The target is a phage protein with the sequence: MKYYHVTPVKNMVAIQKDGLKPETFLAENIELARAFAVLYGWSPYALFEVNISSNAVVISDDHNEEYFKALLKTDSAKCYMTFNDIAKENLTLLGVWEFDRP

The starting design is a 77-residue minibinder: MSKLSKKEAKKKIKEIEKSFEDFVKRMMKSERPVNVEDPENLKKALSKNSIAEELYYGQQLQAELYKVKAYLKKLLQ

Computed backbone of the complex, before any changes:
């Protein structure tokens, strides 16, 4: 399964070297991940694609799924948390983005 | 003049949600890539603070929306 993680760019090099820690939040799709970067004010941010077994995650209820479904005009806006470390070999940096100044 | 009616409360909730939705969409549409293979661009990106006033404002608006929604839901019961 593919999942998506966003983080402030300052964390990018460490994640590329060491992977992701347990209990890292993962979004089911890129648009949801980007919405989280906006909400937390992470600009510039790095976007990682995480390729792991669905058995390695649990669904997270910490976010308001119904709010994000409405925001993104989608039928699903699920998030997950990992059980264990995620090795760097399972990560792909998709890029770094920034938002306009508000 | 009376306090908020149920109809007015529902309208205010939708207006607040729309305003925050518009803010988030505007920020997402402004996204542009940063070429981090260029060492100077990477250095610049790492030196930036991540919080901008409008992004901070968006977070504060969400917090106030939650408080207003809780109050208005109480009125709707």
């Amino acid at each position: 399964m593919k999942y998506y993680h966003v983080t402030p760019v300052k964390n990018m090099v460490a994640i590329q070297k060491d992977g992701l820690k347990p209990e890292t939040f993962l979004a089911e799709n890129i648009e949801l991940a980007r919405a989280f970067a906006v909400l937390y004010g992470w600009s510039p941010y790095a976007l990682f694609e995480v390729n792991i077994s669905s058995n390695a995650v649990v669904i997270s209820d910490d976010h308001n799924e119904e709010y994000f479904k409405a925001l993104l005009k989608t039928d699903s806006a699920k998030c997950y948390m990992t059980f264990n470390d995620i090795a760097k070999e399972n990560l792909t940096l998709l890029g770094v983005w920034e938002f306009d100044r508000p | 003049m009376s306090k908020l009616s149920k109809k007015e409360a529902k309208k205010k909730i939708k207006e607040i949600e729309k305003s925050f939705e518009d803010f988030v969409k505007r920020m997402m549409k402004s996204e542009r890539p940063v070429n981090v293979e260029d060492p100077e661009n990477l250095k610049k990106a790492l030196s930036k603070n991540s919080i901008a006033e409008e992004l901070y404002y968006g977070q504060q608006l969400q917090a106030e929306l939650y408080k207003v929604k809780a109050y208005l839901k109480k009125l709707l019961q």

Binder helix 1 lies across a largely hydrophobic helical face of the target, formed by A35, V38, L39, Y67 and L71. Binder residues 31–34 run along the target strand V96–F99, while a binder loop and helix 3 approach target Y40–P44. All structures and effects on binding described here are computational predictions, not measurements. Each variant introduces substitutions into the incumbent, the best binder so far.

The first substitution, I51→G, removes a loop side chain that only grazes target G41. The variant comes out level with the incumbent in the prediction and is not retained. Glycine makes faint contact with target G41 and R101, and the isoleucine appears to have contributed little.

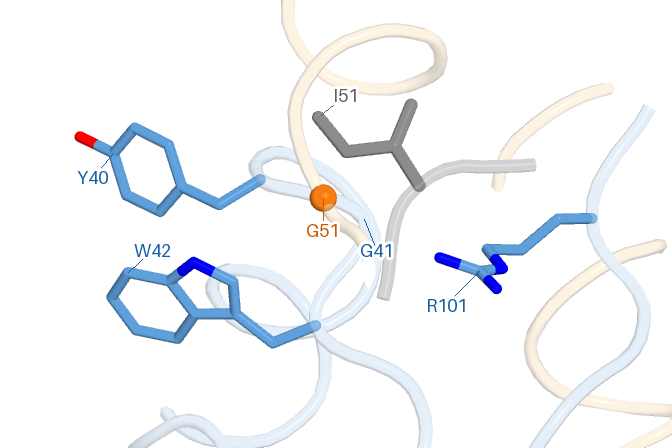
I51→G near target Y40, G41, W42 and R101, with the old side chain gray, the new residue orange and the target blue. Here and below, any dashes link polar atoms that lie close in one sampled model; the discussion ignores those that don't recur across predictions.

Binder R32 shares a backbone hydrogen bond with target E98 and forms salt bridges to target E98 and D100. With R32→H, the prediction is essentially unchanged and the incumbent stays. Histidine loses the salt bridges but keeps the backbone bond, suggesting that charge is dispensable here.

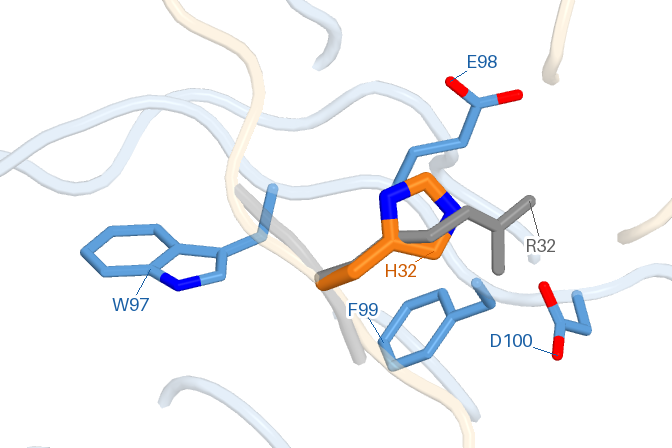
R32→H beside target W97, E98, F99 and D100.

S30→R, I51→L and Q62→L are made together. Binder S30 hydrogen-bonds to the backbone of target D100, while I51 and Q62 skim target G41 and L39, respectively. This variant comes out behind in the prediction. It cannot be placed reliably on the target, so no contacts explain the result.

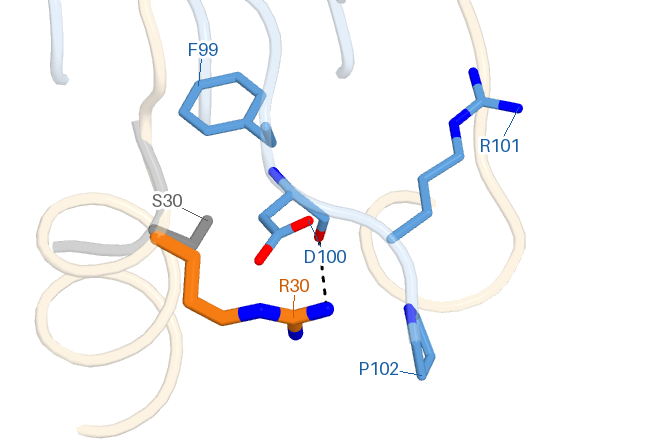
S30→R with target F99, D100, R101 and P102.

S50→N alters a loop serine that rests against target W42. The prediction puts the variant on a par with the incumbent, which remains. Asparagine only brushes target R101, so the serine's contact is probably of little value.

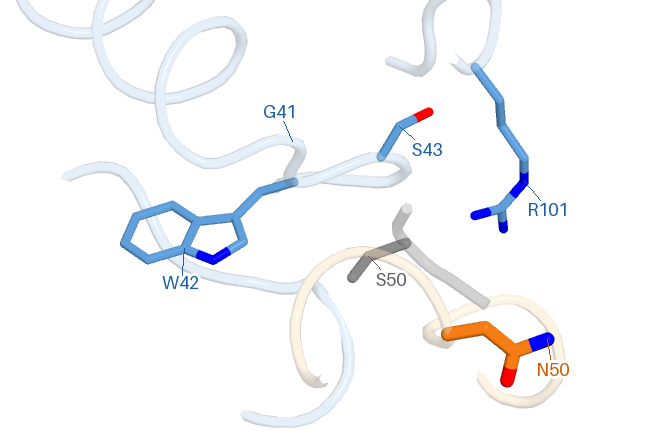
S50→N with target G41, W42, S43 and R101.

M28→F and V34→I enlarge two hydrophobic residues. Binder M28 touches target A35, and binder V34 lies against target V96, W97 and E98. The pair comes out far ahead in the prediction and is carried forward. Phenylalanine spans target R34, A35 and V38, while isoleucine trades target W97 for P44 and preserves a backbone hydrogen bond to V96. Fuller burial of nonpolar surface is the likely reason, although neither substitution can be credited separately.

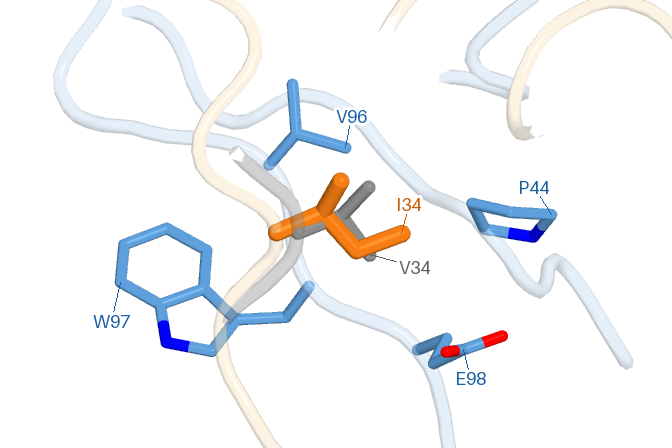
V34→I among target P44, V96, W97 and E98.

The next variant combines E31→A with Q59→M. Binder E31 forms a salt bridge with target R34 and a hydrogen bond with target Y45; binder Q59 contacts target L39 and hydrogen-bonds to the Y40 backbone. In the prediction, the combination falls behind. Alanine still touches target W97 and F99, and methionine meets target V38 and L39, but those polar bonds are gone. Either position could account for the cost.

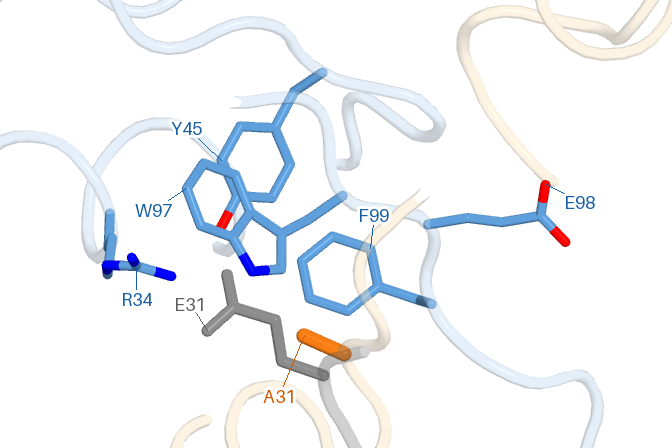
E31→A with target R34, Y45 and W97–F99.

Q59→Y places an aromatic ring at the same helix 3 position, beside target L39 and Y40. It comes out about even and is set aside. Tyrosine leans on target Y40 and makes a backbone hydrogen bond with L39, plausibly exchanging one set of contacts for a comparable one.

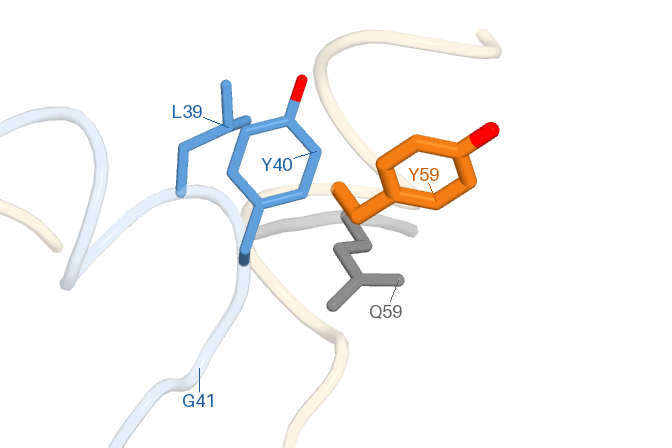
Q59→Y beside target L39, Y40 and G41.

F28→K, I34→V and Q59→M change residues that contact, respectively, the target helix around A35, target P44 and the adjacent strand, and target L39 and Y40. The prediction leaves this variant far behind, without a dependable binding geometry. Placing a charged lysine near target R34 and its nonpolar neighbours may be costly, but that effect is not isolated.

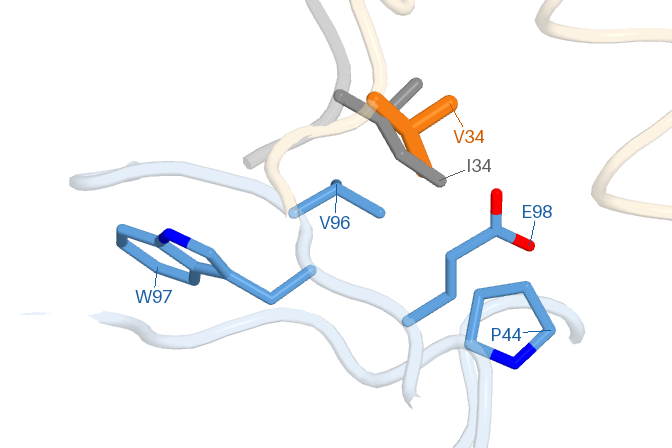
I34→V among target P44, V96, W97 and E98.

N41→A shortens a helix 2 residue that has no persistent contact with the target. The predicted standing hardly moves, and the incumbent is kept. Alanine likewise makes no lasting contact, as expected of a position outside the interface.

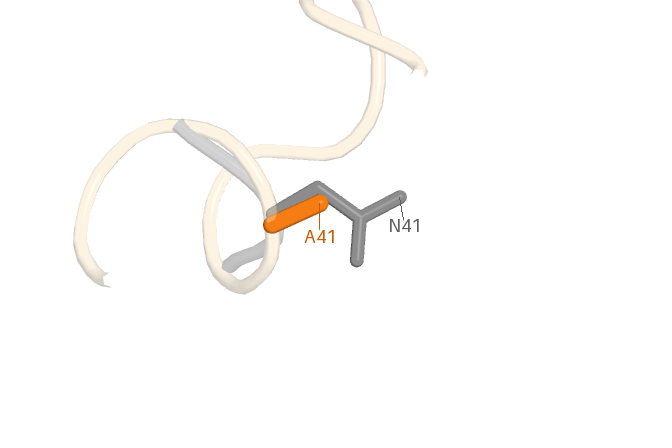
N41→A, with no target residue close enough to be drawn.

In helix 1, E17→Q neutralises a side chain lying against target Y67. The variant ties with the incumbent in the prediction and is not adopted. Glutamine scarcely reaches that tyrosine, which suggests that neither the charge nor the contact matters much.

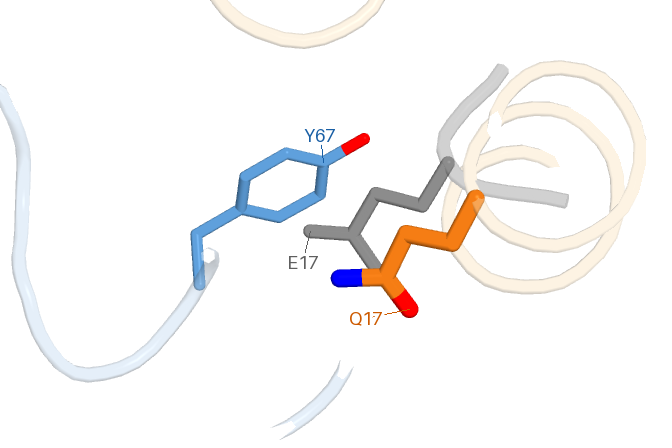
E17→Q beside target Y67.

S50→Y is next paired with Q59→M. The serine lightly touches target G41–S43, and the glutamine contacts target L39 and Y40. Together they come out behind in the prediction. Tyrosine settles against target S43, while methionine keeps the glutamine's neighbours but loses its hydrogen bond to the Y40 backbone. In this setting, the added packing may not repay that loss.

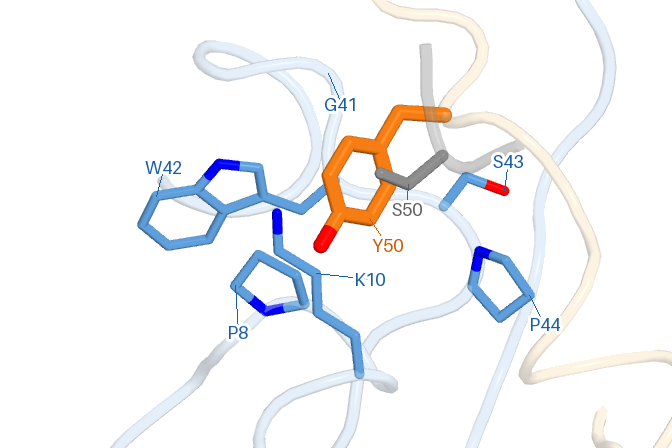
S50→Y with target P8, K10 and G41–P44.

Another variant carries E21→I, P33→V and A45→E. Binder E21 touches target L71 and pairs with K73, binder P33 rests on target W97, and binder A45 grazes target V9 and P44. The prediction places it behind the incumbent. Isoleucine and valine maintain the contacts with target L71 and W97, but the salt bridge disappears and the new glutamate approaches target E98. Less favourable electrostatics are a plausible cause.

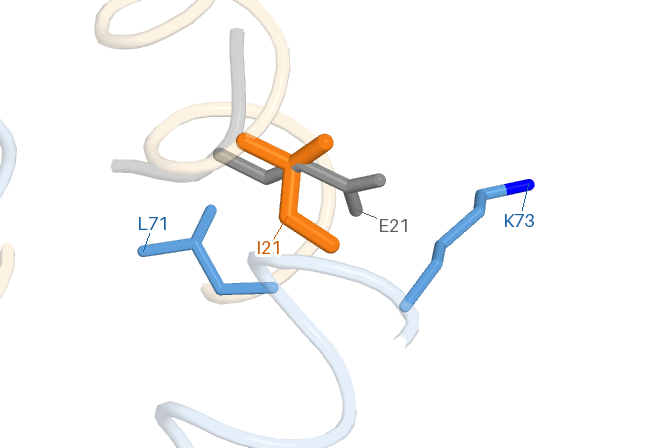
E21→I beside target L71 and K73.

F28→M, R32→L and I34→F alter the ring covering target R34, A35 and V38, along with the residues whose backbones pair with target E98 and V96. This variant comes out far behind, and its modelled placement is too uncertain to interpret. Disturbed hydrophobic fit is possible, but no single substitution can be blamed.

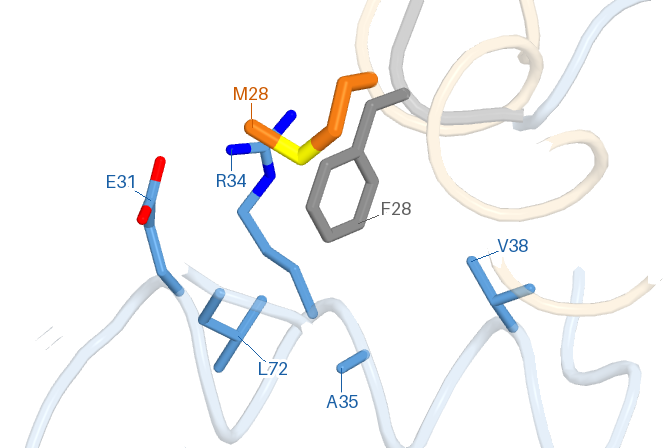
F28→M, with the variant laid onto the earlier design's pose, near target E31, R34, A35, V38 and L72.

E17→V offers target Y67 a small hydrophobic neighbour in place of glutamate. Neither design leads in the prediction, so the incumbent stands. Valine maintains the contact, and the similar result with glutamine points to a tolerant position.

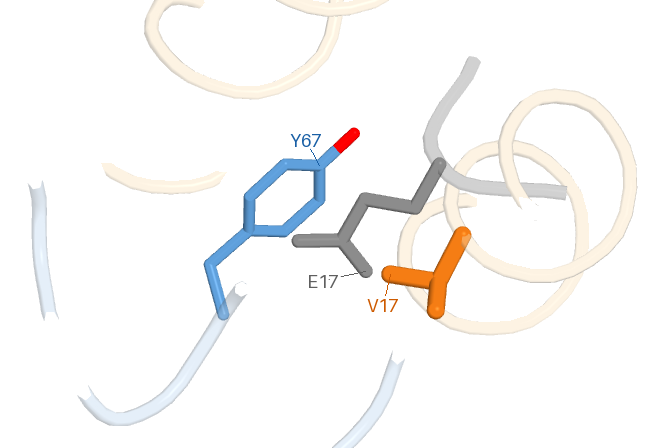
E17→V beside target Y67.

S50→Y is now combined with Q62→M and A63→Q. Binder S50 skims target G41–S43, binder Q62 touches target L39, and binder A63 has no stable partner. The variant comes out ahead in the prediction and becomes the incumbent. Tyrosine makes a backbone hydrogen bond with target S43 and reaches R101 and P102. Methionine meets target Y67, while glutamine contacts target Y67 and F68 and hydrogen-bonds to the N64 backbone. The gain probably reflects this broader interface, though the individual shares are unknown.

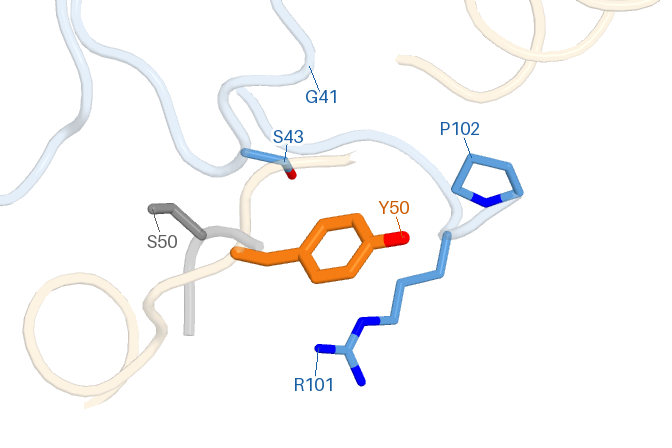
S50→Y with target G41, S43, R101 and P102.

L46→F, Y50→F and M62→L change residues lying against target V9, S43 and Y67, respectively. The result trails the incumbent in the prediction. Binder F46 adds contacts with target K10 and V13, but binder F50, now against target W42 and S43, loses the backbone bond and the reach to R101 and P102. Binder L62 moves to target L39. The changes at positions 50 and 62 may outweigh the extra packing at 46.

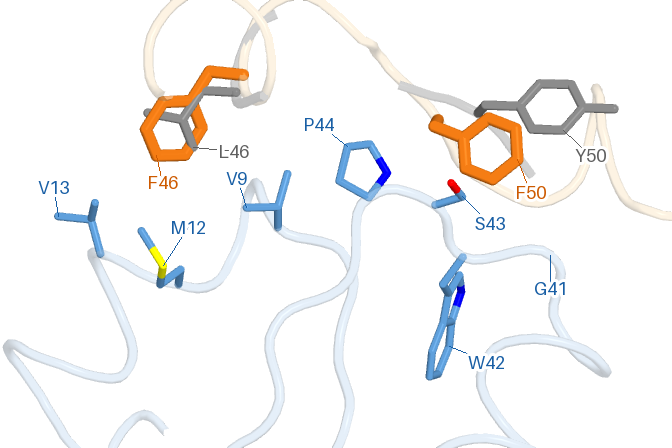
Y50→F and L46→F with target V9, M12, V13 and G41–P44.

Q59→M is then made alone, at a glutamine that touches target L39 and Y40 but no longer hydrogen-bonds to the latter. It comes out ahead in the prediction and is retained. Methionine nestles among target A35, V38, L39, Y67 and L71, a nonpolar patch suited to its flexible side chain. The earlier variants containing it carried other substitutions and lacked binder M62 and Q63. The remodelled helix 3 may now let it reach this patch with no hydrogen bond to sacrifice.

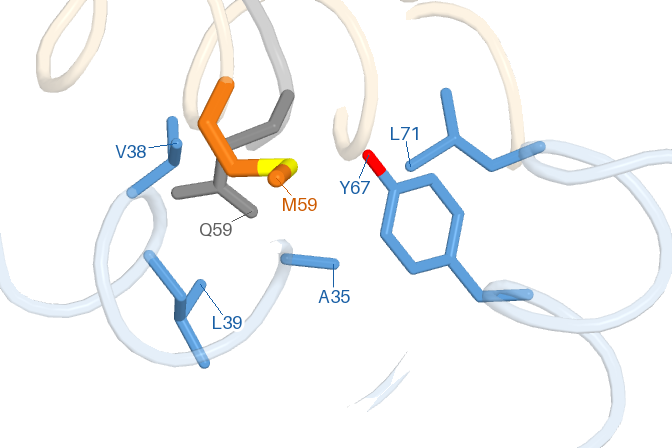
Q59→M, with the old binder laid onto the new pose, among target A35, V38, L39, Y67 and L71.

E31→A, also made alone, truncates the glutamate that bonds to target R34 and Y45 and lies against target W97 and F99. The prediction puts this variant far behind. Alanine makes only glancing contact with target E98 and F99, the binder shifts, and binder F20 and V24 lose their hold on target L71. The glutamate therefore appears to anchor the orientation of the whole binder.

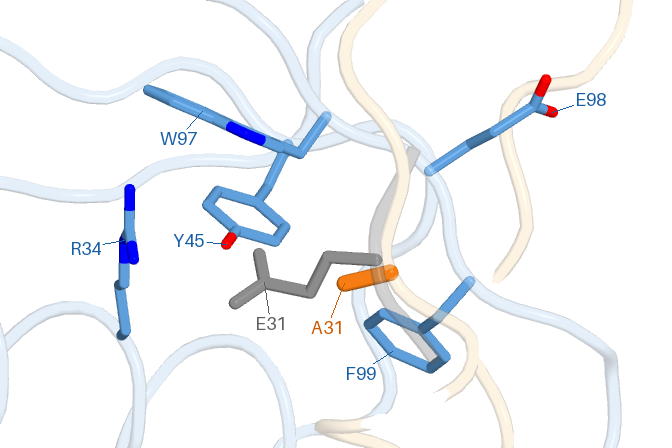
E31→A near target R34, Y45, W97, E98 and F99.

I51→F enlarges the loop residue that just brushes target G41. This variant comes out ahead in the prediction and replaces the incumbent. Phenylalanine sits against that glycine, and neighbouring binder A52 gains contact with it too. A flat ring can cover the exposed backbone of a glycine, which may explain why it helps where removing the isoleucine side chain made no difference.

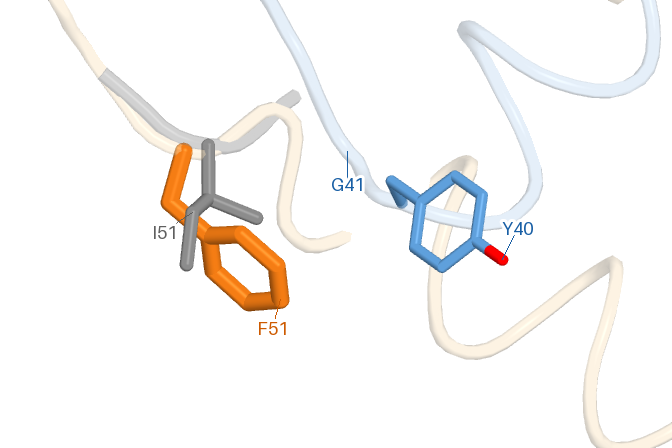
I51→F beside target Y40 and G41.

The best design overall carries M28→F, V34→I, S50→Y, I51→F, Q59→M, Q62→M and A63→Q. It comes out far ahead of the starting design, with a confidently predicted interface.

Its sequence is: MSKLSKKEAKKKIKEIEKSFEDFVKRMFKSERPINVEDPENLKKALSKNYFAEELYYGMQLMQELYKVKAYLKKLLQ

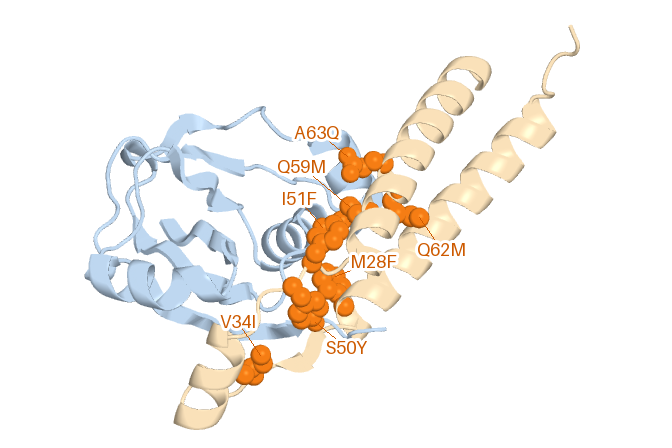
The final complex, with the target pale blue, the binder pale orange and side chains that differ from the start as orange spheres.

Against this target, the predictions favour a polar anchor flanked by close hydrophobic packing. The anchor is binder E31, bonded to target R34 and Y45, beside backbone pairing from binder positions 32 and 34 to target E98 and V96. Single substitutions also support phenylalanine at 51, over target G41, and methionine at 59, in the patch between target A35 and L71, the latter only in a binder already carrying Y50, M62 and Q63. Those three residues, which engage target S43 and Y67, are supported as a group, as are aromatic F28 and branched I34 in the binder.

Binder positions 17 and 41 tolerate the substitutions tried, and position 32 accepts histidine. The predictions argue most directly against removing the glutamate at 31. They also disfavour combinations that replace binder F28 and I34 together, or that break the salt bridge to target K73 while placing an acidic residue beside target E98.